The target was an AraC/XylS-type helix-turn-helix domain from an Aeromicrobium protein, a fold commonly used by bacterial transcription regulators to bind DNA.

Target sequence: MTWIGMHLSDPDLSPPAVAAATGLSLRYLHRLFAETGVTVAGYIRSERLRHIKRDLENPHLRHRTIAAIGAQWGIPDPAHLSRLFRSAFGLSPRDVRHLA

The starting design was a 94-residue helical minibinder: MREPNVDTLLRELEKAIEAGDRRLALSLLDIAASLVGHFGLQKERLFRIFEKFRERFGLSEEEAERFFRIMEEGGEDVSEVKRKVLEEVRRARQ

The site centred on the target's helical Y28, L32 and F33 and the adjoining loop containing E35, T36 and V38, with T2, T22 and Y43 around them. All structures and binding effects described here came from computation, not experiment. Each variant carried replacements in the binder and was compared with the parent sequence, the best design up to that point.

## Variant 1

N5R/S34L/F39A was predicted to diminish binding. In the parent, loop residue N5 had formed backbone hydrogen bonds with the target's E35 and T36, while S34 and F39 in helix 2 rested against the target's Y43 and V38. The variant could not be placed reliably. Losing the F39 ring may have cost hydrophobic contact, although any of the replacements could have contributed.

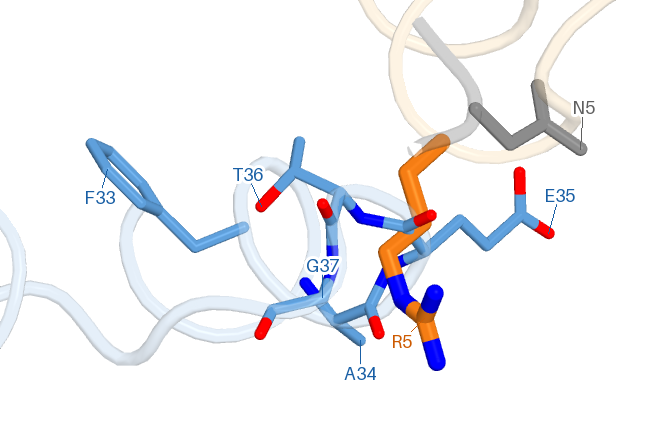
N5R overlaid on the parent's pose near target E35 and T36, with the old side chain gray, the new one orange and target residues blue. Each close-up shows one of several predicted models, with close polar atoms joined by dashes; only those that persist from model to model count as bonds in the text.

## Variant 2

Predicted affinity fell with L9I/S34V. The binder's L9, in helix 1, had only grazed the target's L32, and S34 had lain against the target's Y43. No dependable pose emerged. Both new side chains branch close to the backbone, which can be awkward in a tightly fitted helix.

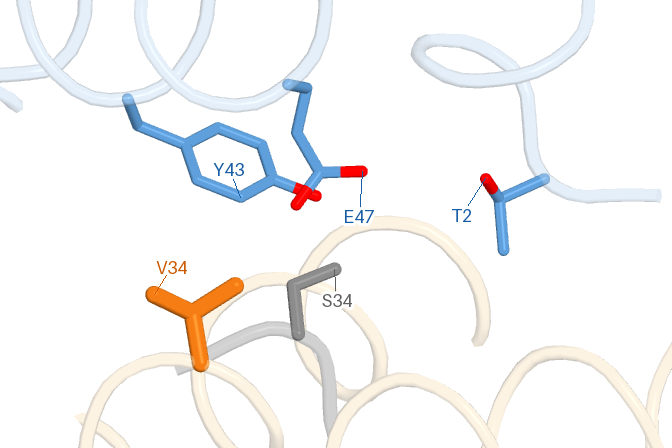
S34V with target T2, Y43 and E47.

## Variant 3

I31W/E73Y scored below the parent, and its binding geometry was uncertain. I31 in helix 2 had nestled against the target's F33, where tryptophan may have been too bulky. Tyrosine also removed the charge with which loop residue E73 had formed salt bridges to the target's R50 and R54.

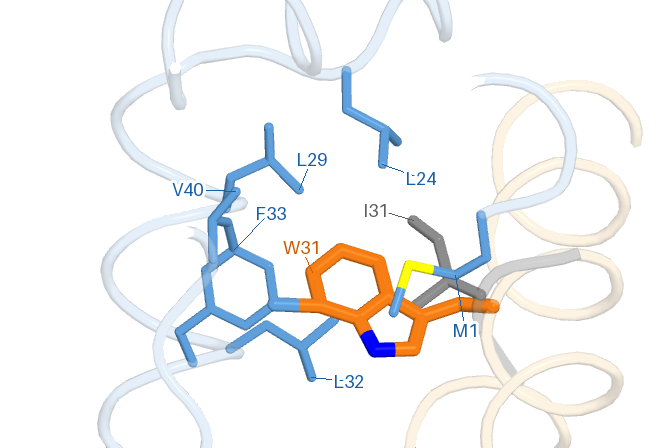
I31W among target L29, L32 and F33.

## Variant 4

P4A/N5Y lowered predicted affinity. The binder's P4 had brushed the target's E35 and T36, beside the backbone pairing made by N5. The model found no convincing arrangement for the variant. Proline restricts a backbone and asparagine tolerates unusual turns, so replacing both may have changed the loop's shape.

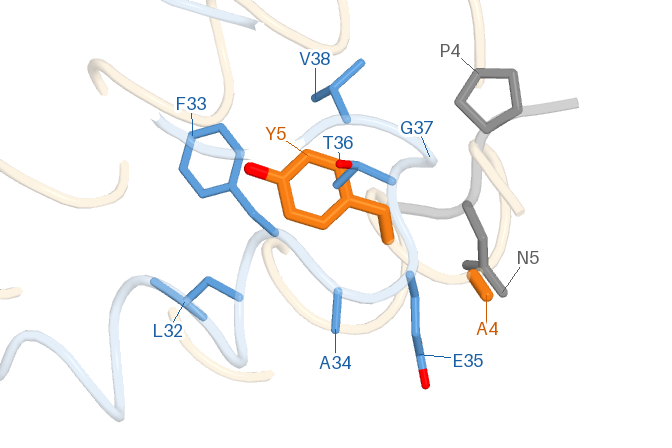
P4A/N5Y overlaid on the parent's pose beside target E35 and T36.

## Variant 5

N5A/E12W/L24I was expected to diminish binding and yielded no trustworthy pose. E12 in helix 1 had hydrogen-bonded to the target's Y28 while lying against that ring and L32. Tryptophan lacks its carboxylate and needs much more room. The variant also altered the N5 loop and binder L24, a marginal contact in helix 2, so the cause was not isolated.

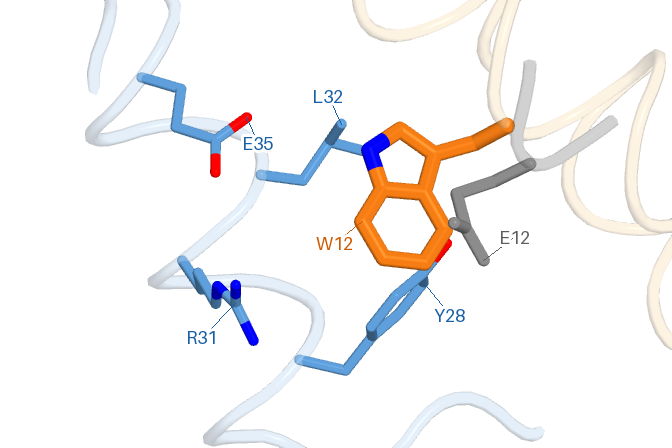
E12W near target Y28, R31 and L32.

## Variant 6

With P4A/N5F/T8F, predicted affinity dropped. T8 in helix 1 had hydrogen-bonded to the target's E35, which phenylalanine's side chain cannot do. The new rings may also have crowded the pairing between binder and target loops, but the complex was too uncertain to show this.

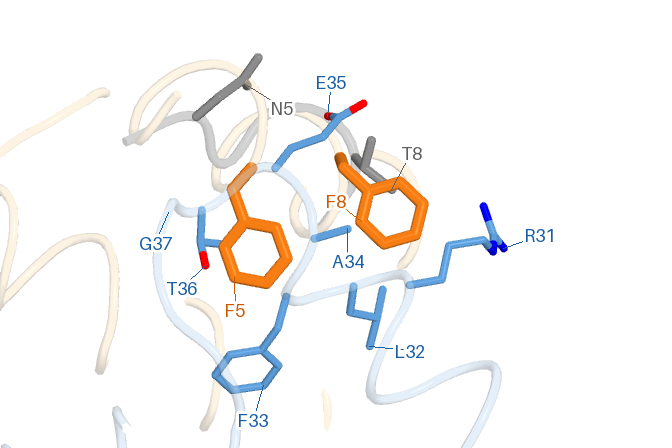
N5F and T8F overlaid on the parent's pose near target L32, E35 and T36.

## Variant 7

V6L/L9P/I70L was predicted to boost binding and became the parent sequence. In the binder's opening loop, V6 had made no steady contact, whereas the longer L6 reached the target's T36. P9 grazed the target's L32 just as L9 had, and position 70 in helix 4 lost its contact with the target's T2.

Meanwhile, binder T8 settled against target L32, and binder L28 against target Y28 and L32. This broader hydrophobic contact plausibly explained the gain, though no single replacement could be credited.

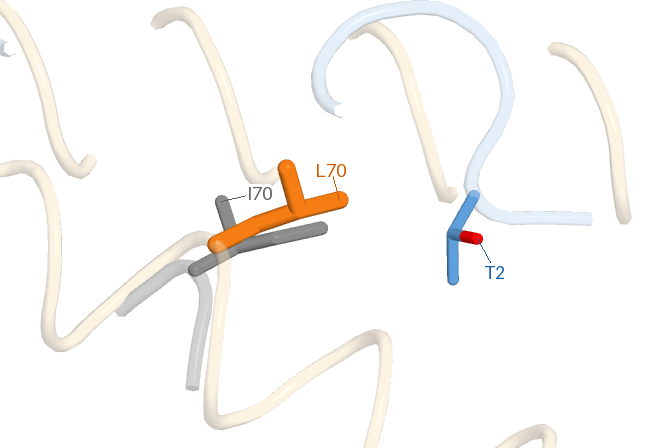
I70L beside target T2.

## Variant 8

N5D/S34Q scored far below the new parent and could not be positioned with confidence. N5 had engaged the target's E35 through hydrogen bonds and close contact, so aspartate may have introduced repulsion between negative charges. Glutamine added length at position 34, where serine had lightly touched the target's Y43.

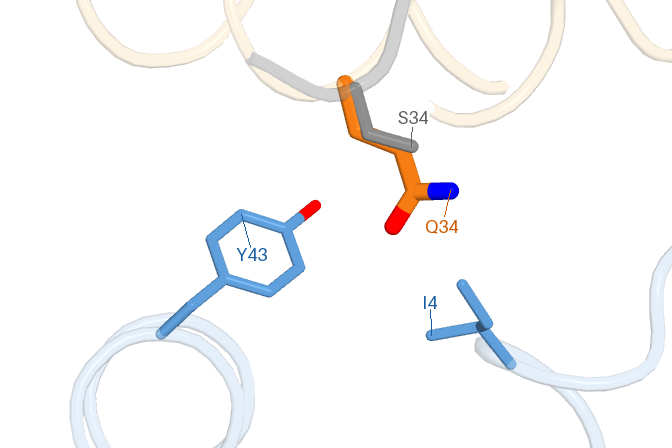
S34Q overlaid on the parent's pose near target I4 and Y43.

## Variant 9

Predicted affinity fell sharply for P9Y/E12Y/E73S, whose pose was unresolved. In this parent, E12 had supplemented its contacts with target Y28 and L32 by a salt bridge to target R31. Tyrosine removed that charge, and rings at both 9 and 12 may have crowded L32. Serine removed the binder's E73 charge from near the target's like-charged E47, but any benefit was outweighed.

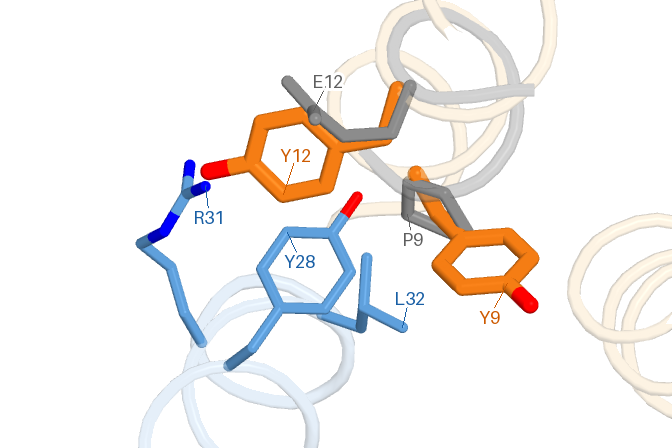
P9Y and E12Y overlaid on the parent's pose near target Y28, R31 and L32.

## Variant 10

F47A/R54V raised predicted affinity and was carried forward. Neither position, both in binder helix 3, contacted the target steadily before or afterwards. Along helix 2, however, D30 gained a hydrogen bond to the backbone of target W3, S34 gained one to target T2, and L35 came against target T36. Binder E73 lost a backbone hydrogen bond to target R50. The effect was presumably indirect, perhaps a change in how the binder's helices sat together.

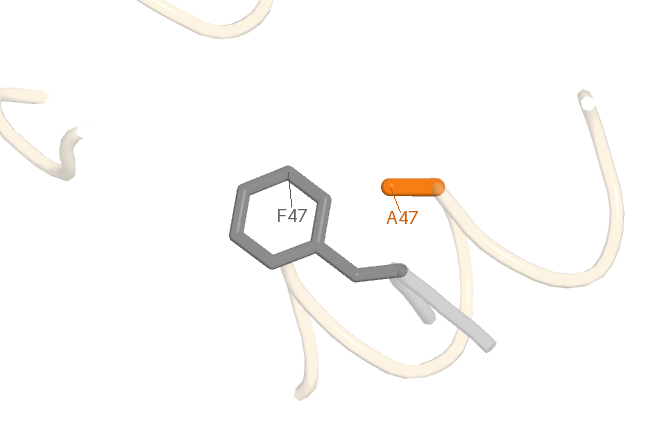
F47A, with no target residue close enough to be drawn.

## Variant 11

T8Q/E12Q scored below its parent. Q8 still leaned on the target's L32, and Q12 kept both the hydrogen bond to target Y28 and the contacts with Y28 and L32. What disappeared was the salt bridge to target R31. Since glutamine resembles glutamate but is neutral, this suggested that the charge helped, although T8Q may have shared the cost.

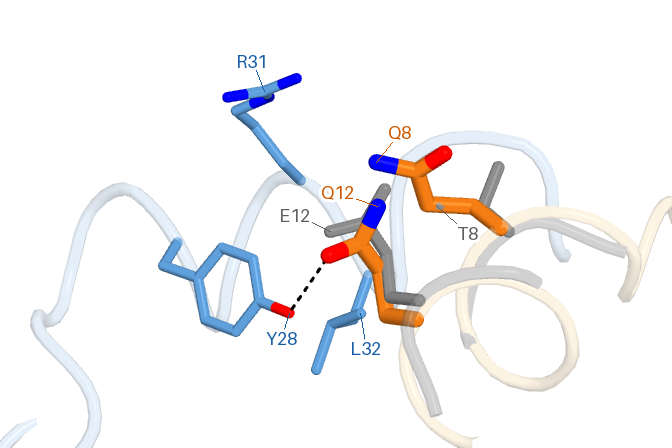
T8Q/E12Q with target Y28, R31 and L32.

## Variant 12

N5T/L28F was predicted to diminish binding greatly. In helix 2, F28 kept leucine's contacts with target Y28 and L32 and also reached target L24, while binder I31 met target T22. However, T5 lost the backbone hydrogen bond to target E35, and binder E12 lost its salt bridge. The extra hydrophobic contact apparently could not make up for these polar interactions.

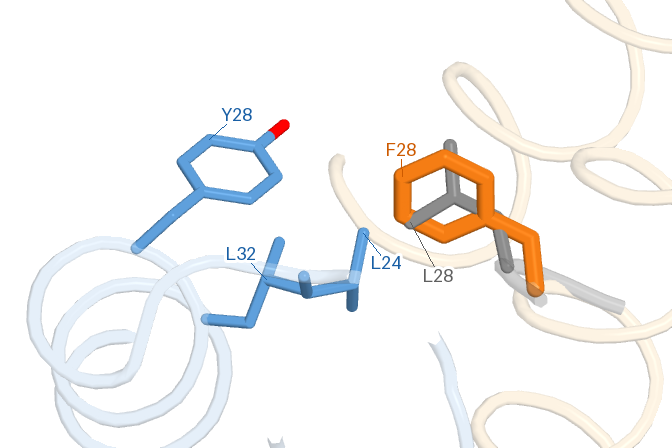
L28F against target L24, Y28 and L32.

## Variant 13

S27E/L28Y brought a steep fall in predicted affinity, with no credible pose. S27 in helix 2 had sat against the target's T22 and hydrogen-bonded to its backbone. Glutamate is longer and cannot donate that bond to a backbone carbonyl. Tyrosine, like phenylalanine before it, may have been too large for the place leucine occupied beside target Y28 and L32.

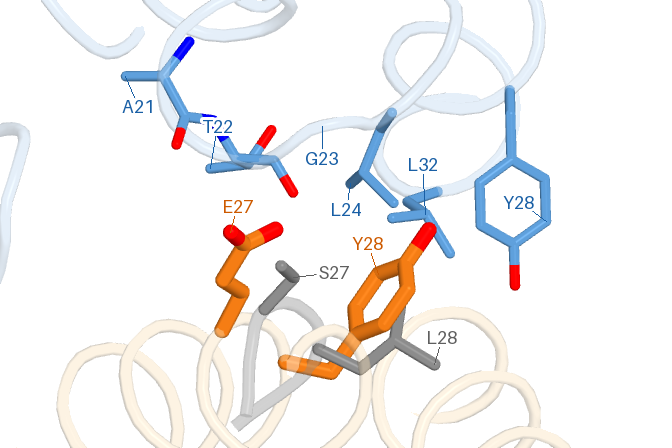
S27E/L28Y overlaid on the parent's pose near target T22, Y28 and L32.

## Variant 14

L6Y/E12I/H38S scored well below the parent. The binder's L6 had covered target T36, E12 had bonded to target Y28 and R31, and H38 in helix 2 had rested on target Y43 while hydrogen-bonding to E47. The new pose was unreliable, but isoleucine cannot make glutamate's polar interactions, and serine was probably too short to stand in for histidine.

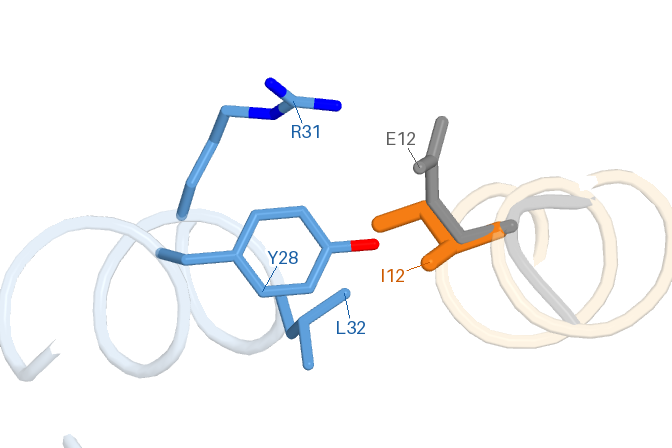
E12I overlaid on the parent's pose near target Y28, R31 and L32.

## Variant 15

For N5P/L41E, predicted affinity fell a long way. P5 merely skimmed the target's E35, the backbone hydrogen bond vanished, and the binder shifted on the target. Proline has no amide hydrogen and constrains the chain, either of which could have disrupted the pairing. Binder loop position 41 made no steady target contact as either residue.

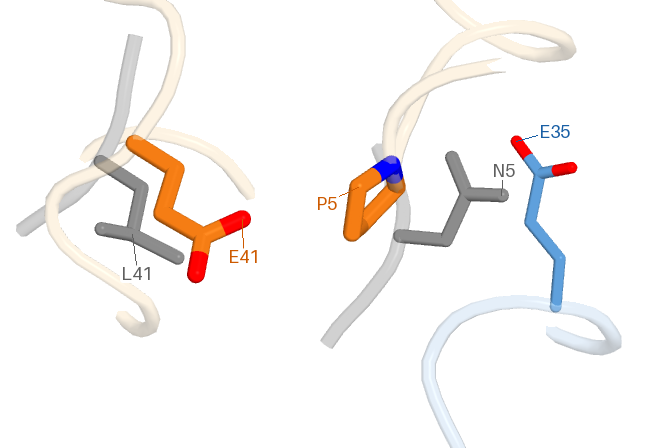
N5P/L41E, with target E35 drawn.

## Variant 16

L24S/H38K was expected to diminish binding substantially. S24 lost leucine's faint contact with target L24 and Y28. K38 hydrogen-bonded to target S46, giving up histidine's hold on Y43 and E47. Binder E73 regained salt bridges to target R50 and R54, but binder S34 lost its bond to target T2, and L35 and F39 left target T36. The seating of helix 2 seemed to matter more than those salt bridges.

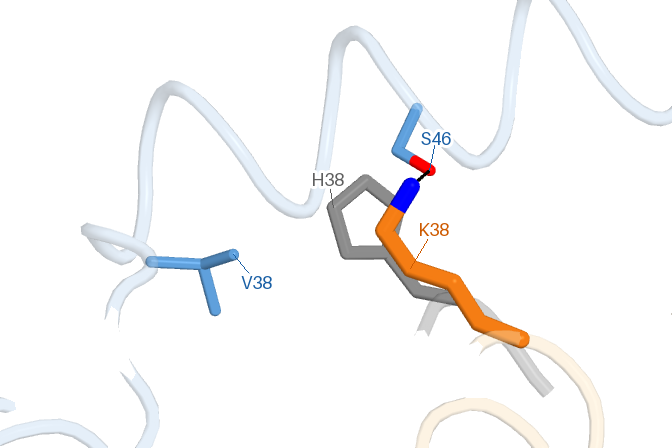
H38K near target V38 and S46, with the parent laid onto the variant's pose.

## Variant 17

M1S/R66K scored above the parent and replaced it. Neither the binder's first residue nor position 66 in helix 4 touched the target consistently in either design. The contacts offered no explanation for the gain.

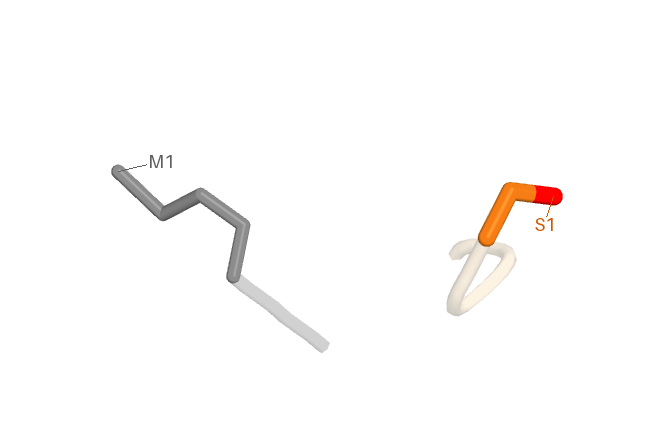
M1S, with the parent laid onto the variant's pose and no target residue near enough to draw.

## Variant 18

Predicted affinity declined with T8Y/S34L/H38M. Y8 spread from target L32 onto Y28 and R31, while L34 and M38 kept contact with target Y43 and reached I4 and V38, respectively. Binder I31 gained contact with target L32 as P9 lost it. The hydrogen bonds from positions 34 and 38 to target T2 and E47 were gone, suggesting that added nonpolar surface was a poor exchange for them.

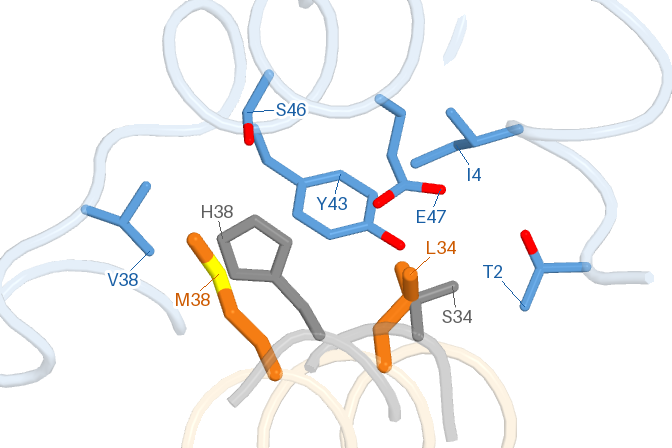
S34L and H38M among target T2, I4, V38, Y43 and E47.

## What the predictions favored

The best design was variant 17, carrying M1S/V6L/L9P/F47A/R54V/R66K/I70L. It scored far above the starting design and had a confidently modelled interface.

Final sequence: SREPNLDTPLRELEKAIEAGDRRLALSLLDIAASLVGHFGLQKERLARIFEKFVERFGLSEEEAEKFFRLMEEGGEDVSEVKRKVLEEVRRARQ

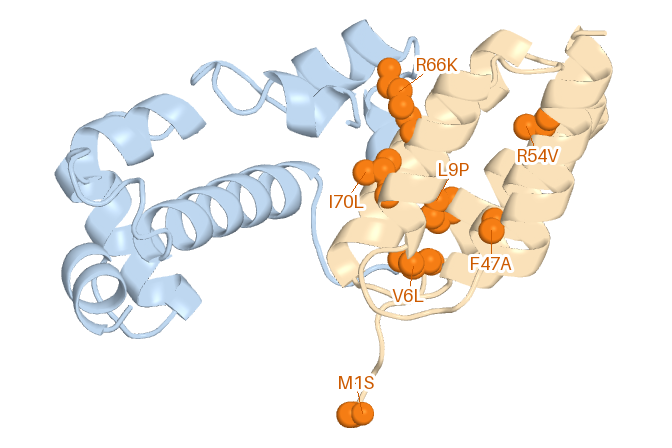
The final complex, with the target pale blue, the binder pale orange and side chains that differ from the start as orange spheres.

The predictions favored a hydrophobic centre built mostly from modest side chains. Binder T8, P9 and L28 gathered around target L32, with L28 also meeting Y28, and binder I31 lay against target L29 and F33. Binder L6, L35 and F39 covered target T36, with L35 extending to F33 and F39 to V38.

Around that centre, they favored well-placed polar groups: asparagine at binder position 5 pairing with the backbone of target E35, glutamate at 12 bonding to target Y28, serine at 27 and aspartate at 30 bonding to the backbones of target T22 and W3, and serine at 34 and histidine at 38 flanking target Y43 while bonding to T2 and E47.

Every variant that replaced binder N5, E12, S34 or H38 scored lower, as did those with aromatic rings at 8, 9, 28 or 31, although replacements were always tested in combination. The predictions thus argued against trading hydrogen bonds for bulk, and favored preserving these anchors while exploring nearby hydrophobic contacts and positions away from the interface.